# Mutating a minibinder against bacterial cytidylate kinase

Our target was bacterial cytidylate kinase: MRIVLVGPCGSGKTTIAERLHEHGLDAVAVGQEHSIIRDLWRHPEPDLVVFLDASLSTIRERRGDDWPEWLYCVELERLADARAHADLVIDTGRYTVDEVVERVLALASERARREH

The minibinder started from this sequence: SDAGLSDEELLEKKLEMAEELAEKLDSMIEDFKKENPGVSEEDIEWLEKLAASRVKLIRSKIKENPKMTLKAVEIMKDFVVNEIKVAMEEFANQ

The predicted pose of the binder on its target:
């Protein structure tokens, strides 16, 4: 089972991918926010798509107050197709890393049961 | 604030950072061409046009916002570098 993680810079994709790997899951962060290719997120052939969302204020807390708003908006435009097809959209500014991981694990377990 | 630099010195430094980006992108595309001889001339030309367009965009953003910090310029440079790398990776895996 391949899980694709997408979201704006500073949304926590790398952290969540590392934690999911610790649970033995095949999770990969895709750089959709940097791509003009609308559906880059499909290329690894995901079984599940998880959109890790974060507000501009959350991004600025994590990456610095200087993070340009227009750049954040460009990233969201690049992510629009991935968000529309996500199996889970979760705001990483509202949940702890552990809570995010638990929600992704629950989704993965549910999908695995259905496909059996 | 950026200690010890006038507004004119800060503007000059920001525009220098945009020029450094242009040089870096040219070098990245040249290395990509050498490492990926199977990639078409059309795809290489597309990367070159994208890079030029993004350097022009960054210069425009610097001029539109005189209060933009050096760190904000660095963030924009990093975004463009990543945009080009993602596109290069796609063309290499065709």
């Amino acid at each position: 089972m391949r899980i694709v993680l997408v979201g704006p810079c500073g949304s926590g994709k790398t952290t969540i991918a590392e934690r999911l790997h610790e649970h033995g899951l095949d999770a990969v962060a895709v750089g959709q926010e940097h791509s003009i290719i609308r559906d880059l997120w499909r290329h690894p052939e995901p079984d599940l798509v998880v959109f890790l969302d974060a507000s501009l204020s959350t991004i600025r807390e994590r990456r610095g107050d200087d993070w340009p708003e227009w750049l954040y908006c460009v990233e969201l435009e690049r992510l629009a197709d991935a968000r529309a097809h996500a199996d889970l959209v979760i705001d990483t500014g509202r949940y702890t890393v552990d809570e995010v991981v638990e929600r992704v694990l629950a989704l993965a377990s549910e999908r695995a049961r259905r496909e059996h | 604030s950026d200690a010890g630099l006038s507004d004119e010195e800060l503007l000059e430094k920001k525009l220098e950072m945009a020029e450094e980006l242009a040089e870096k992108l040219d070098s990245m595309i040249e290395d990509f061409k050498k490492e990926n001889p199977g990639v078409s001339e059309e795809d290489i030309e597309w990367l070159e046009k994208l890079a030029a367009s993004r350097v022009k965009l960054i210069r425009s953003k610097i001029k539109e916002n005189p209060k933009m910090t050096l760190k904000a310029v660095e963030i924009m440079k990093d975004f463009v570098v990543n945009e080009i790398k993602v596109a290069m990776e796609e063309f290499a895996n065709q």

All structures and changes in binding were predicted by computation, and none was checked by measurement.

## K71G and V86R

We begin with K71G and V86R, both in the binder's third helix. Predicted affinity fell sharply against the starting design. Binder K71 had rested against target D66, while V86 had grazed target G31, H34, S35 and L40. Glycine removes a side chain and tends to loosen a helix, and arginine may have been too bulky for the valine's place. The mutant could not be placed reliably on the target, so both ideas remained guesses. The starting design stayed the current lead.

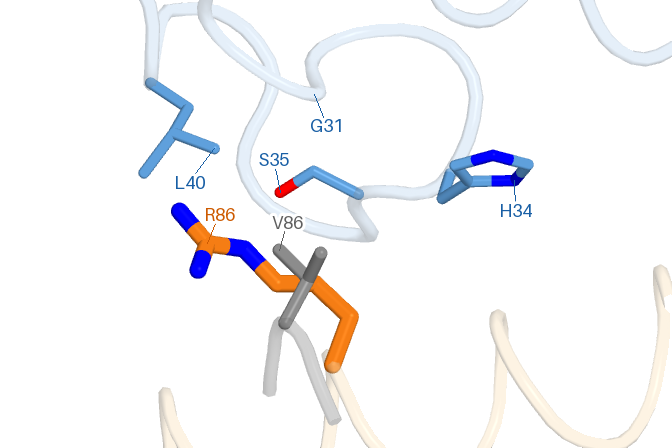
Binder V86R beside target G31, H34, S35 and L40, with the old side chain in gray, the new one in orange and target residues in blue. Each close-up shows one of several predicted models, with close polar atoms joined by dashes; the text goes by what most predictions agree on, which may be fewer bonds.

## F79M and E83R

In the same helix, F79M with E83R was predicted to be highly deleterious. Binder F79 had lain against target H34, L71 and E75, and E83 had touched target H34 and formed a salt bridge with target R78. No dependable binding mode emerged, but reversing the charge would put two arginines close together, a plausible source of repulsion. Neither mutation was kept.

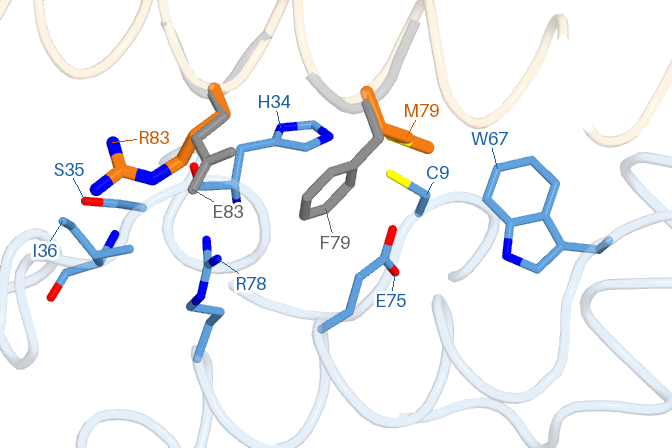
Binder F79M and E83R, overlaid on the earlier pose, near target H34, W67, E75 and R78.

## K71Y and F79M

What about F79M paired with K71Y? This too was expected to hurt badly, and was dropped. The binder kept E83, but gave up the lysine beside the target's acidic D66 and the aromatic ring beside target H34. Flexible methionine may be a poor substitute for a flat ring, although with two mutations and an uncertain pose we cannot assign the blame.

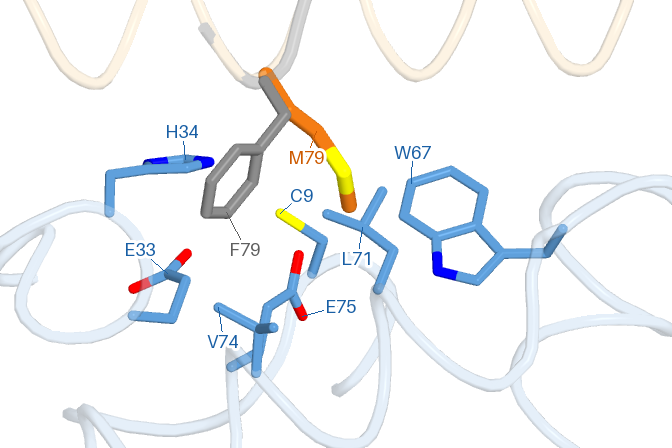
Binder F79M, superimposed on the earlier pose, among target H34, W67, L71, V74 and E75.

## F79L and E83D

With F79L and E83D, predicted affinity again fell steeply, and the current lead stood. Both mutations look conservative, since leucine is still hydrophobic and aspartate still negative. But leucine might cover less of target H34 and L71, and the shorter acid might not reach target R78. The modelled complex was too uncertain to show either effect.

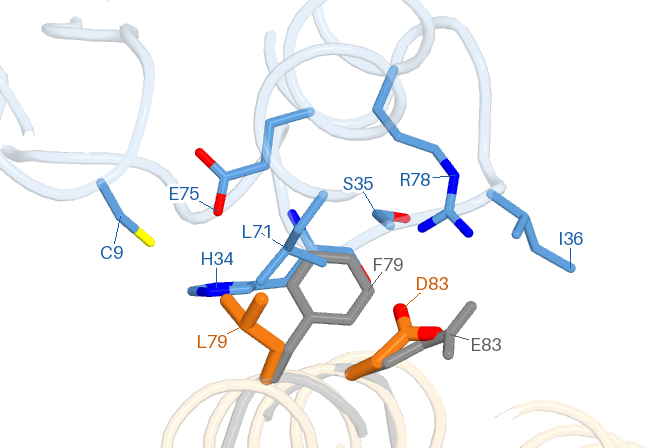
Binder F79L and E83D, laid onto the earlier pose, with target H34, L71, E75 and R78.

## F79R and E90N

The mutant carrying F79R and E90N was predicted to be severely damaging, and was set aside. Binder E90, late in the third helix, had contacted target I37 and L40 and hydrogen-bonded to target H43. Asparagine shortened that side chain, while arginine brought a charge to the partly nonpolar site of binder F79. Either could have mattered, and there was no trustworthy pose to inspect.

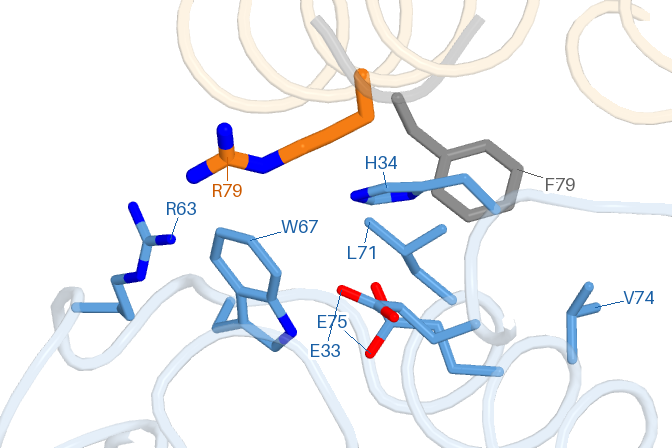
Binder F79R with target H34, W67, L71, V74 and E75.

## V86A and E90T

V86A and E90T made two third-helix side chains smaller, and predicted affinity fell a long way. Here we do have new contacts to examine. Binder A86 settled against target S35. T90 still met target I37, but lost the glutamate's contacts with target L40 and H43, including the hydrogen bond. Thinner coverage of that patch may explain the result, and the pair went no further.

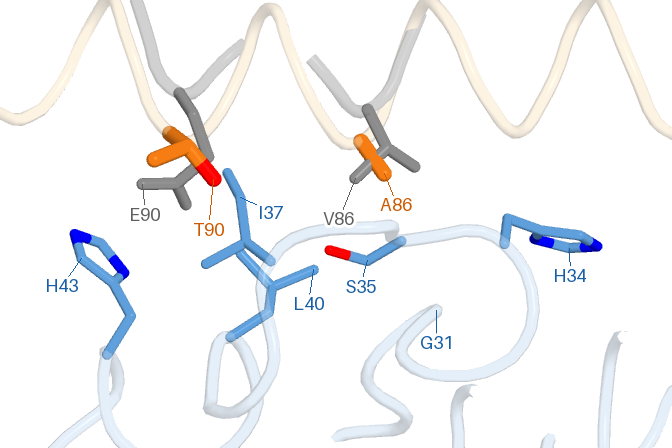
Binder V86A and E90T facing target S35, I37, L40 and H43.

## K61N and N82D

K61N in the second helix, together with N82D in the third, was expected to hurt greatly. Binder K61 had leaned on target W70, and N82 on target H34. A lysine's long chain can lie across a tryptophan ring in a way asparagine cannot, and a new charge at position 82 might be costly to bury. The mutant found no convincing placement, and the starting design remained the current lead.

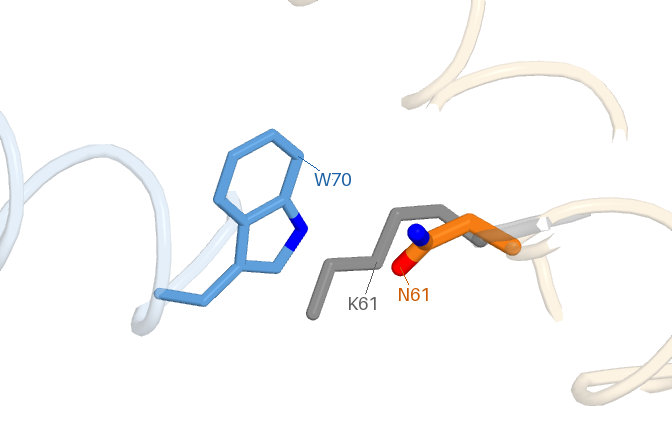
Binder K61N, overlaid on the earlier pose, next to target W70.

## F79Q and N82Q

Two glutamines, F79Q and N82Q, were predicted to be deleterious and were not retained. Binder Q79 hydrogen-bonded to target H34 and touched target W67 and L71, but lacked the ring's contact with target E75. Binder Q82 stayed against target H34, and V86 now joined it. Notice that a new hydrogen bond did not guarantee a gain, perhaps because it could not repay the loss of aromatic packing.

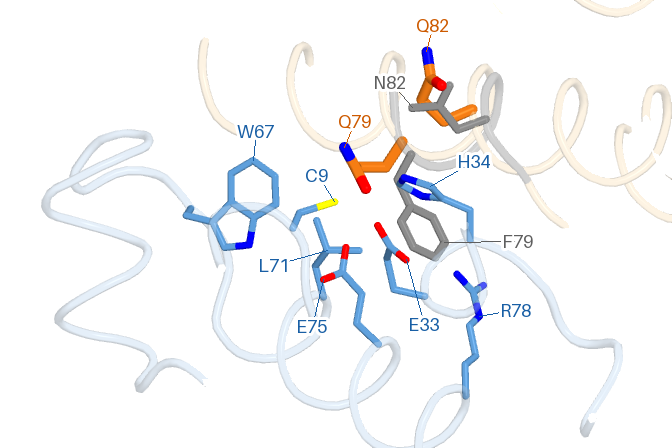
Binder F79Q and N82Q near target H34, W67, L71 and E75.

## T69S and E90Y

Next came T69S, in the loop before the third helix, and E90Y. Predicted affinity rose. Binder S69 preserved the hydrogen bond to target D66, though it lost the threonine's packing there. Y90 lay against target I37 and L40, without the glutamate's hydrogen bond to target H43. An aromatic ring plausibly suits those hydrophobic residues better than an acid does, but neither mutation was tried alone. Both were carried forward in what became the current lead.

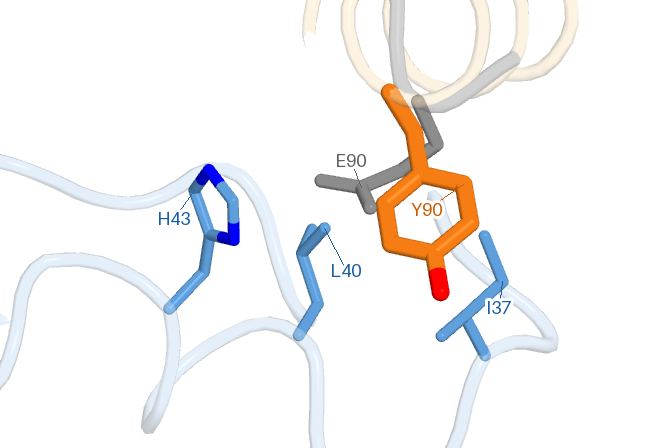
Binder E90Y alongside target I37, L40 and H43.

## L50R and N93S

On that background, L50R with N93S was expected to hurt, and was not adopted. Binder L50, in the second helix, had only brushed target I36, whereas R50 brought a positive charge close to target R78. Binder F79 lost contact with that arginine, and E83 with target H34, while V86 gained target S35. Position 93, in the third helix, skimmed target H43 both before and after, so repulsion seemed the likelier explanation.

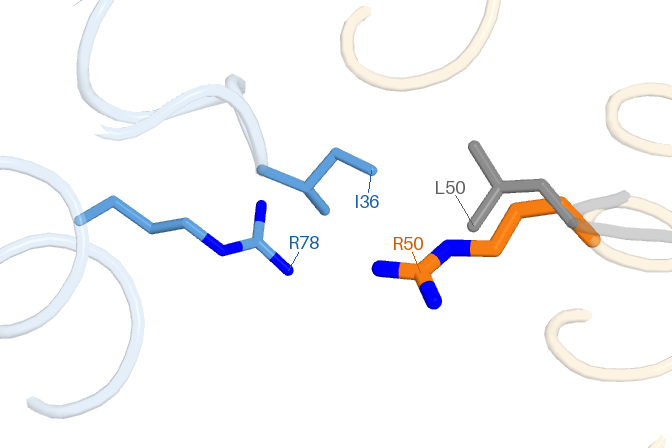
Binder L50R with target I36 and R78.

## L50R and A72S

When L50R was combined with A72S, early in the third helix, predicted affinity fell sharply. Binder A72 had made glancing contact with target D66 and P68, and the serine added a hydrogen bond to the D66 backbone. However, R50 again approached target R78, and the same shifts followed at binder F79, E83 and V86. Binder L57 also came away from target W70. These losses apparently outweighed the new bond, and the current lead held.

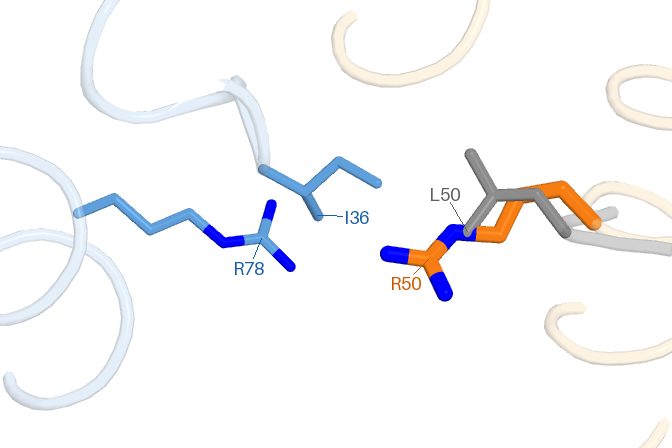
Binder L50R near target I36 and R78.

## L50R and E89D

L50R with E89D was predicted to be damaging, and was also discarded. Binder position 89, in the third helix, had no lasting target contact with either acid. R50 once more sat near target R78. Binder V86 gained target S35, but E83 lost target H34 and Y90 lost target L40. Seeing the same charge conflict with three different partners made the arginine the natural suspect.

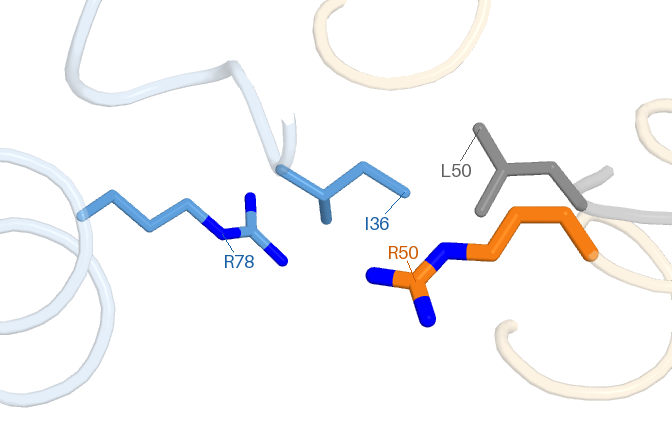
Target I36 and R78 around binder L50R.

## L57K and V86L

L57K in the second helix and V86L in the third brought a large fall in predicted affinity. Binder K57 still reached target W70, as the leucine had, and L86 pressed more closely on target G31 and H34. Elsewhere, though, binder F79 lost target R78 and Y90 lost target L40. The larger residue at 86 may have nudged the helix away, or lysine may have been a poorer partner for the tryptophan. The current lead was unchanged.

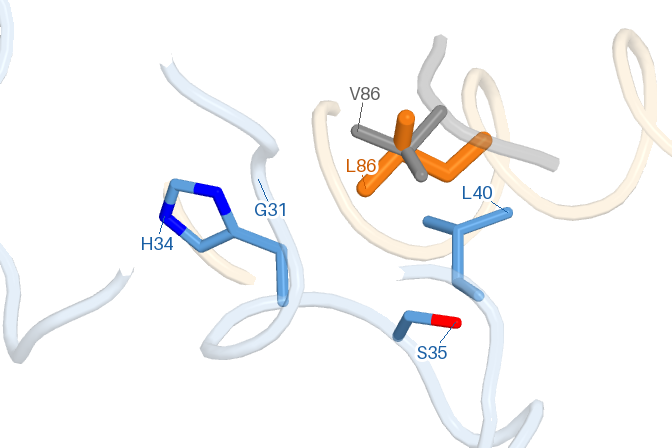
Binder V86L beside target G31, H34, S35 and L40.

## D31E and A72S

D31E with A72S was predicted to be neutral. Binder position 31, in the first helix, made no consistent contact before or after. S72 again hydrogen-bonded to the backbone of target D66, with no evident benefit, possibly because that bond merely replaced one to water. This suggested that the serine alone had not caused the earlier drop with L50R. The pair was not carried forward.

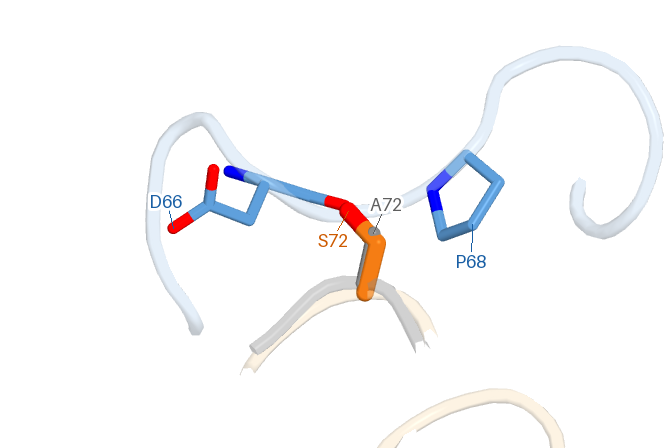
Binder A72S next to target D66 and P68.

## A72K and N82H

A72K and N82H, both in the third helix, were predicted to be strongly deleterious and were left behind. Binder K72 rested on target D66 without forming a salt bridge, and H82 kept the contact with target H34. Those local contacts did not explain the result. The visible loss was farther away, between binder L57 and target W70, so the larger side chains may have altered how the binder sat.

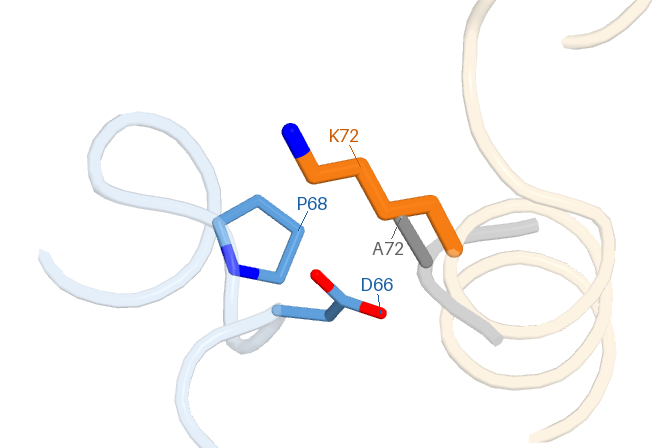
Binder A72K with target D66 and P68.

## V39I and W46A

V39I in a loop and W46A in the second helix were predicted to be tolerated, with essentially no change. Binder position 39 had no stable contact either way. Removing the tryptophan cost its contact with target I36, while binder Y90 picked up target H43. Either W46 contributed little despite its size, or the gain offset the loss. The current lead stayed, with V39 and W46 intact.

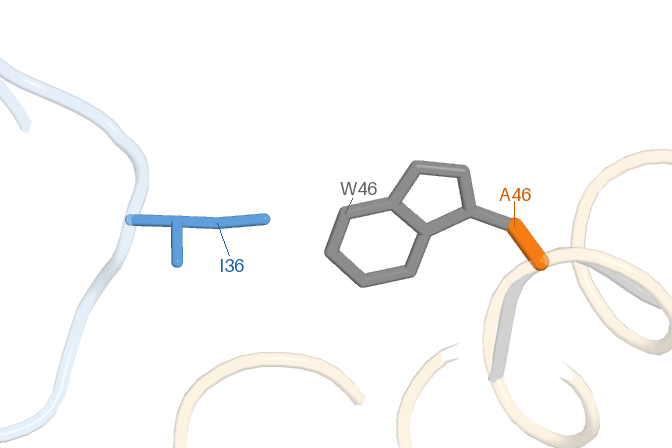
Binder W46A beside target I36.

## K63L and A87L

K63L in the second helix and A87L in the third were predicted to be beneficial, and this mutant became the current lead. Binder position 63 had no regular partner on the target before or after. A87 had none either, but L87 reached target I36 and I37. Binder V86 also gained target S35, although E83 let go of target H34 and Y90 of target L40. New hydrophobic packing against the isoleucines was the most plausible explanation, though we cannot exclude a contribution from K63L.

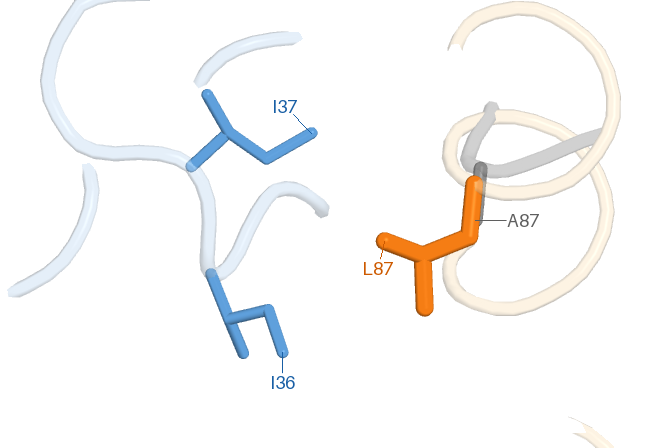
Binder A87L facing target I36 and I37.

## T69S, E90Y, K63L and A87L together

The best design overall carried these four mutations, and its predicted affinity was far above that of the start, with a confidently modelled interface.

Here is its sequence: SDAGLSDEELLEKKLEMAEELAEKLDSMIEDFKKENPGVSEEDIEWLEKLAASRVKLIRSKILENPKMSLKAVEIMKDFVVNEIKVLMEYFANQ

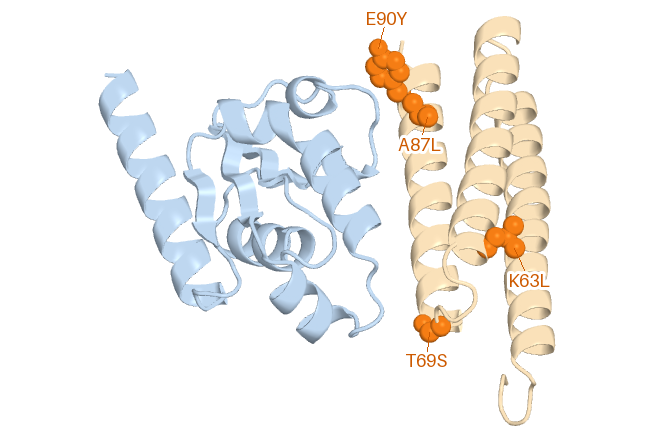
The whole final complex, with the target in pale blue, the binder in pale orange and side chains that differ from the start as orange spheres.

So what did this target want from a binder? The predictions favored an interface carried mainly by the third helix. At its center, binder F79 lay against target H34, L71, V74, E75 and R78. Every mutant that replaced this ring was expected to bind less well, although each had a second mutation. The same qualification applied to keeping binder E83 for its salt bridge with target R78, N82 against target H34, and a modestly sized valine at 86.

Further along that helix, the predictions favored hydrophobic bulk, with leucine at 87 and tyrosine at 90 covering the target patch around I36, I37 and H43. On the other side of the interface, the preferred design kept binder L57, K61 and M76 around target W70, I75 against target W67 and P68, and both K71 and a hydroxyl at 69 beside target D66.

The predictions argued against positive charge near target R78, whether from binder position 50 or 83. They also gave little reason to chase hydrogen bonds for their own sake: mutants that added one at position 72 or 79 brought no predicted gain, whereas both improvements placed a larger, more hydrophobic side chain against nonpolar target surface.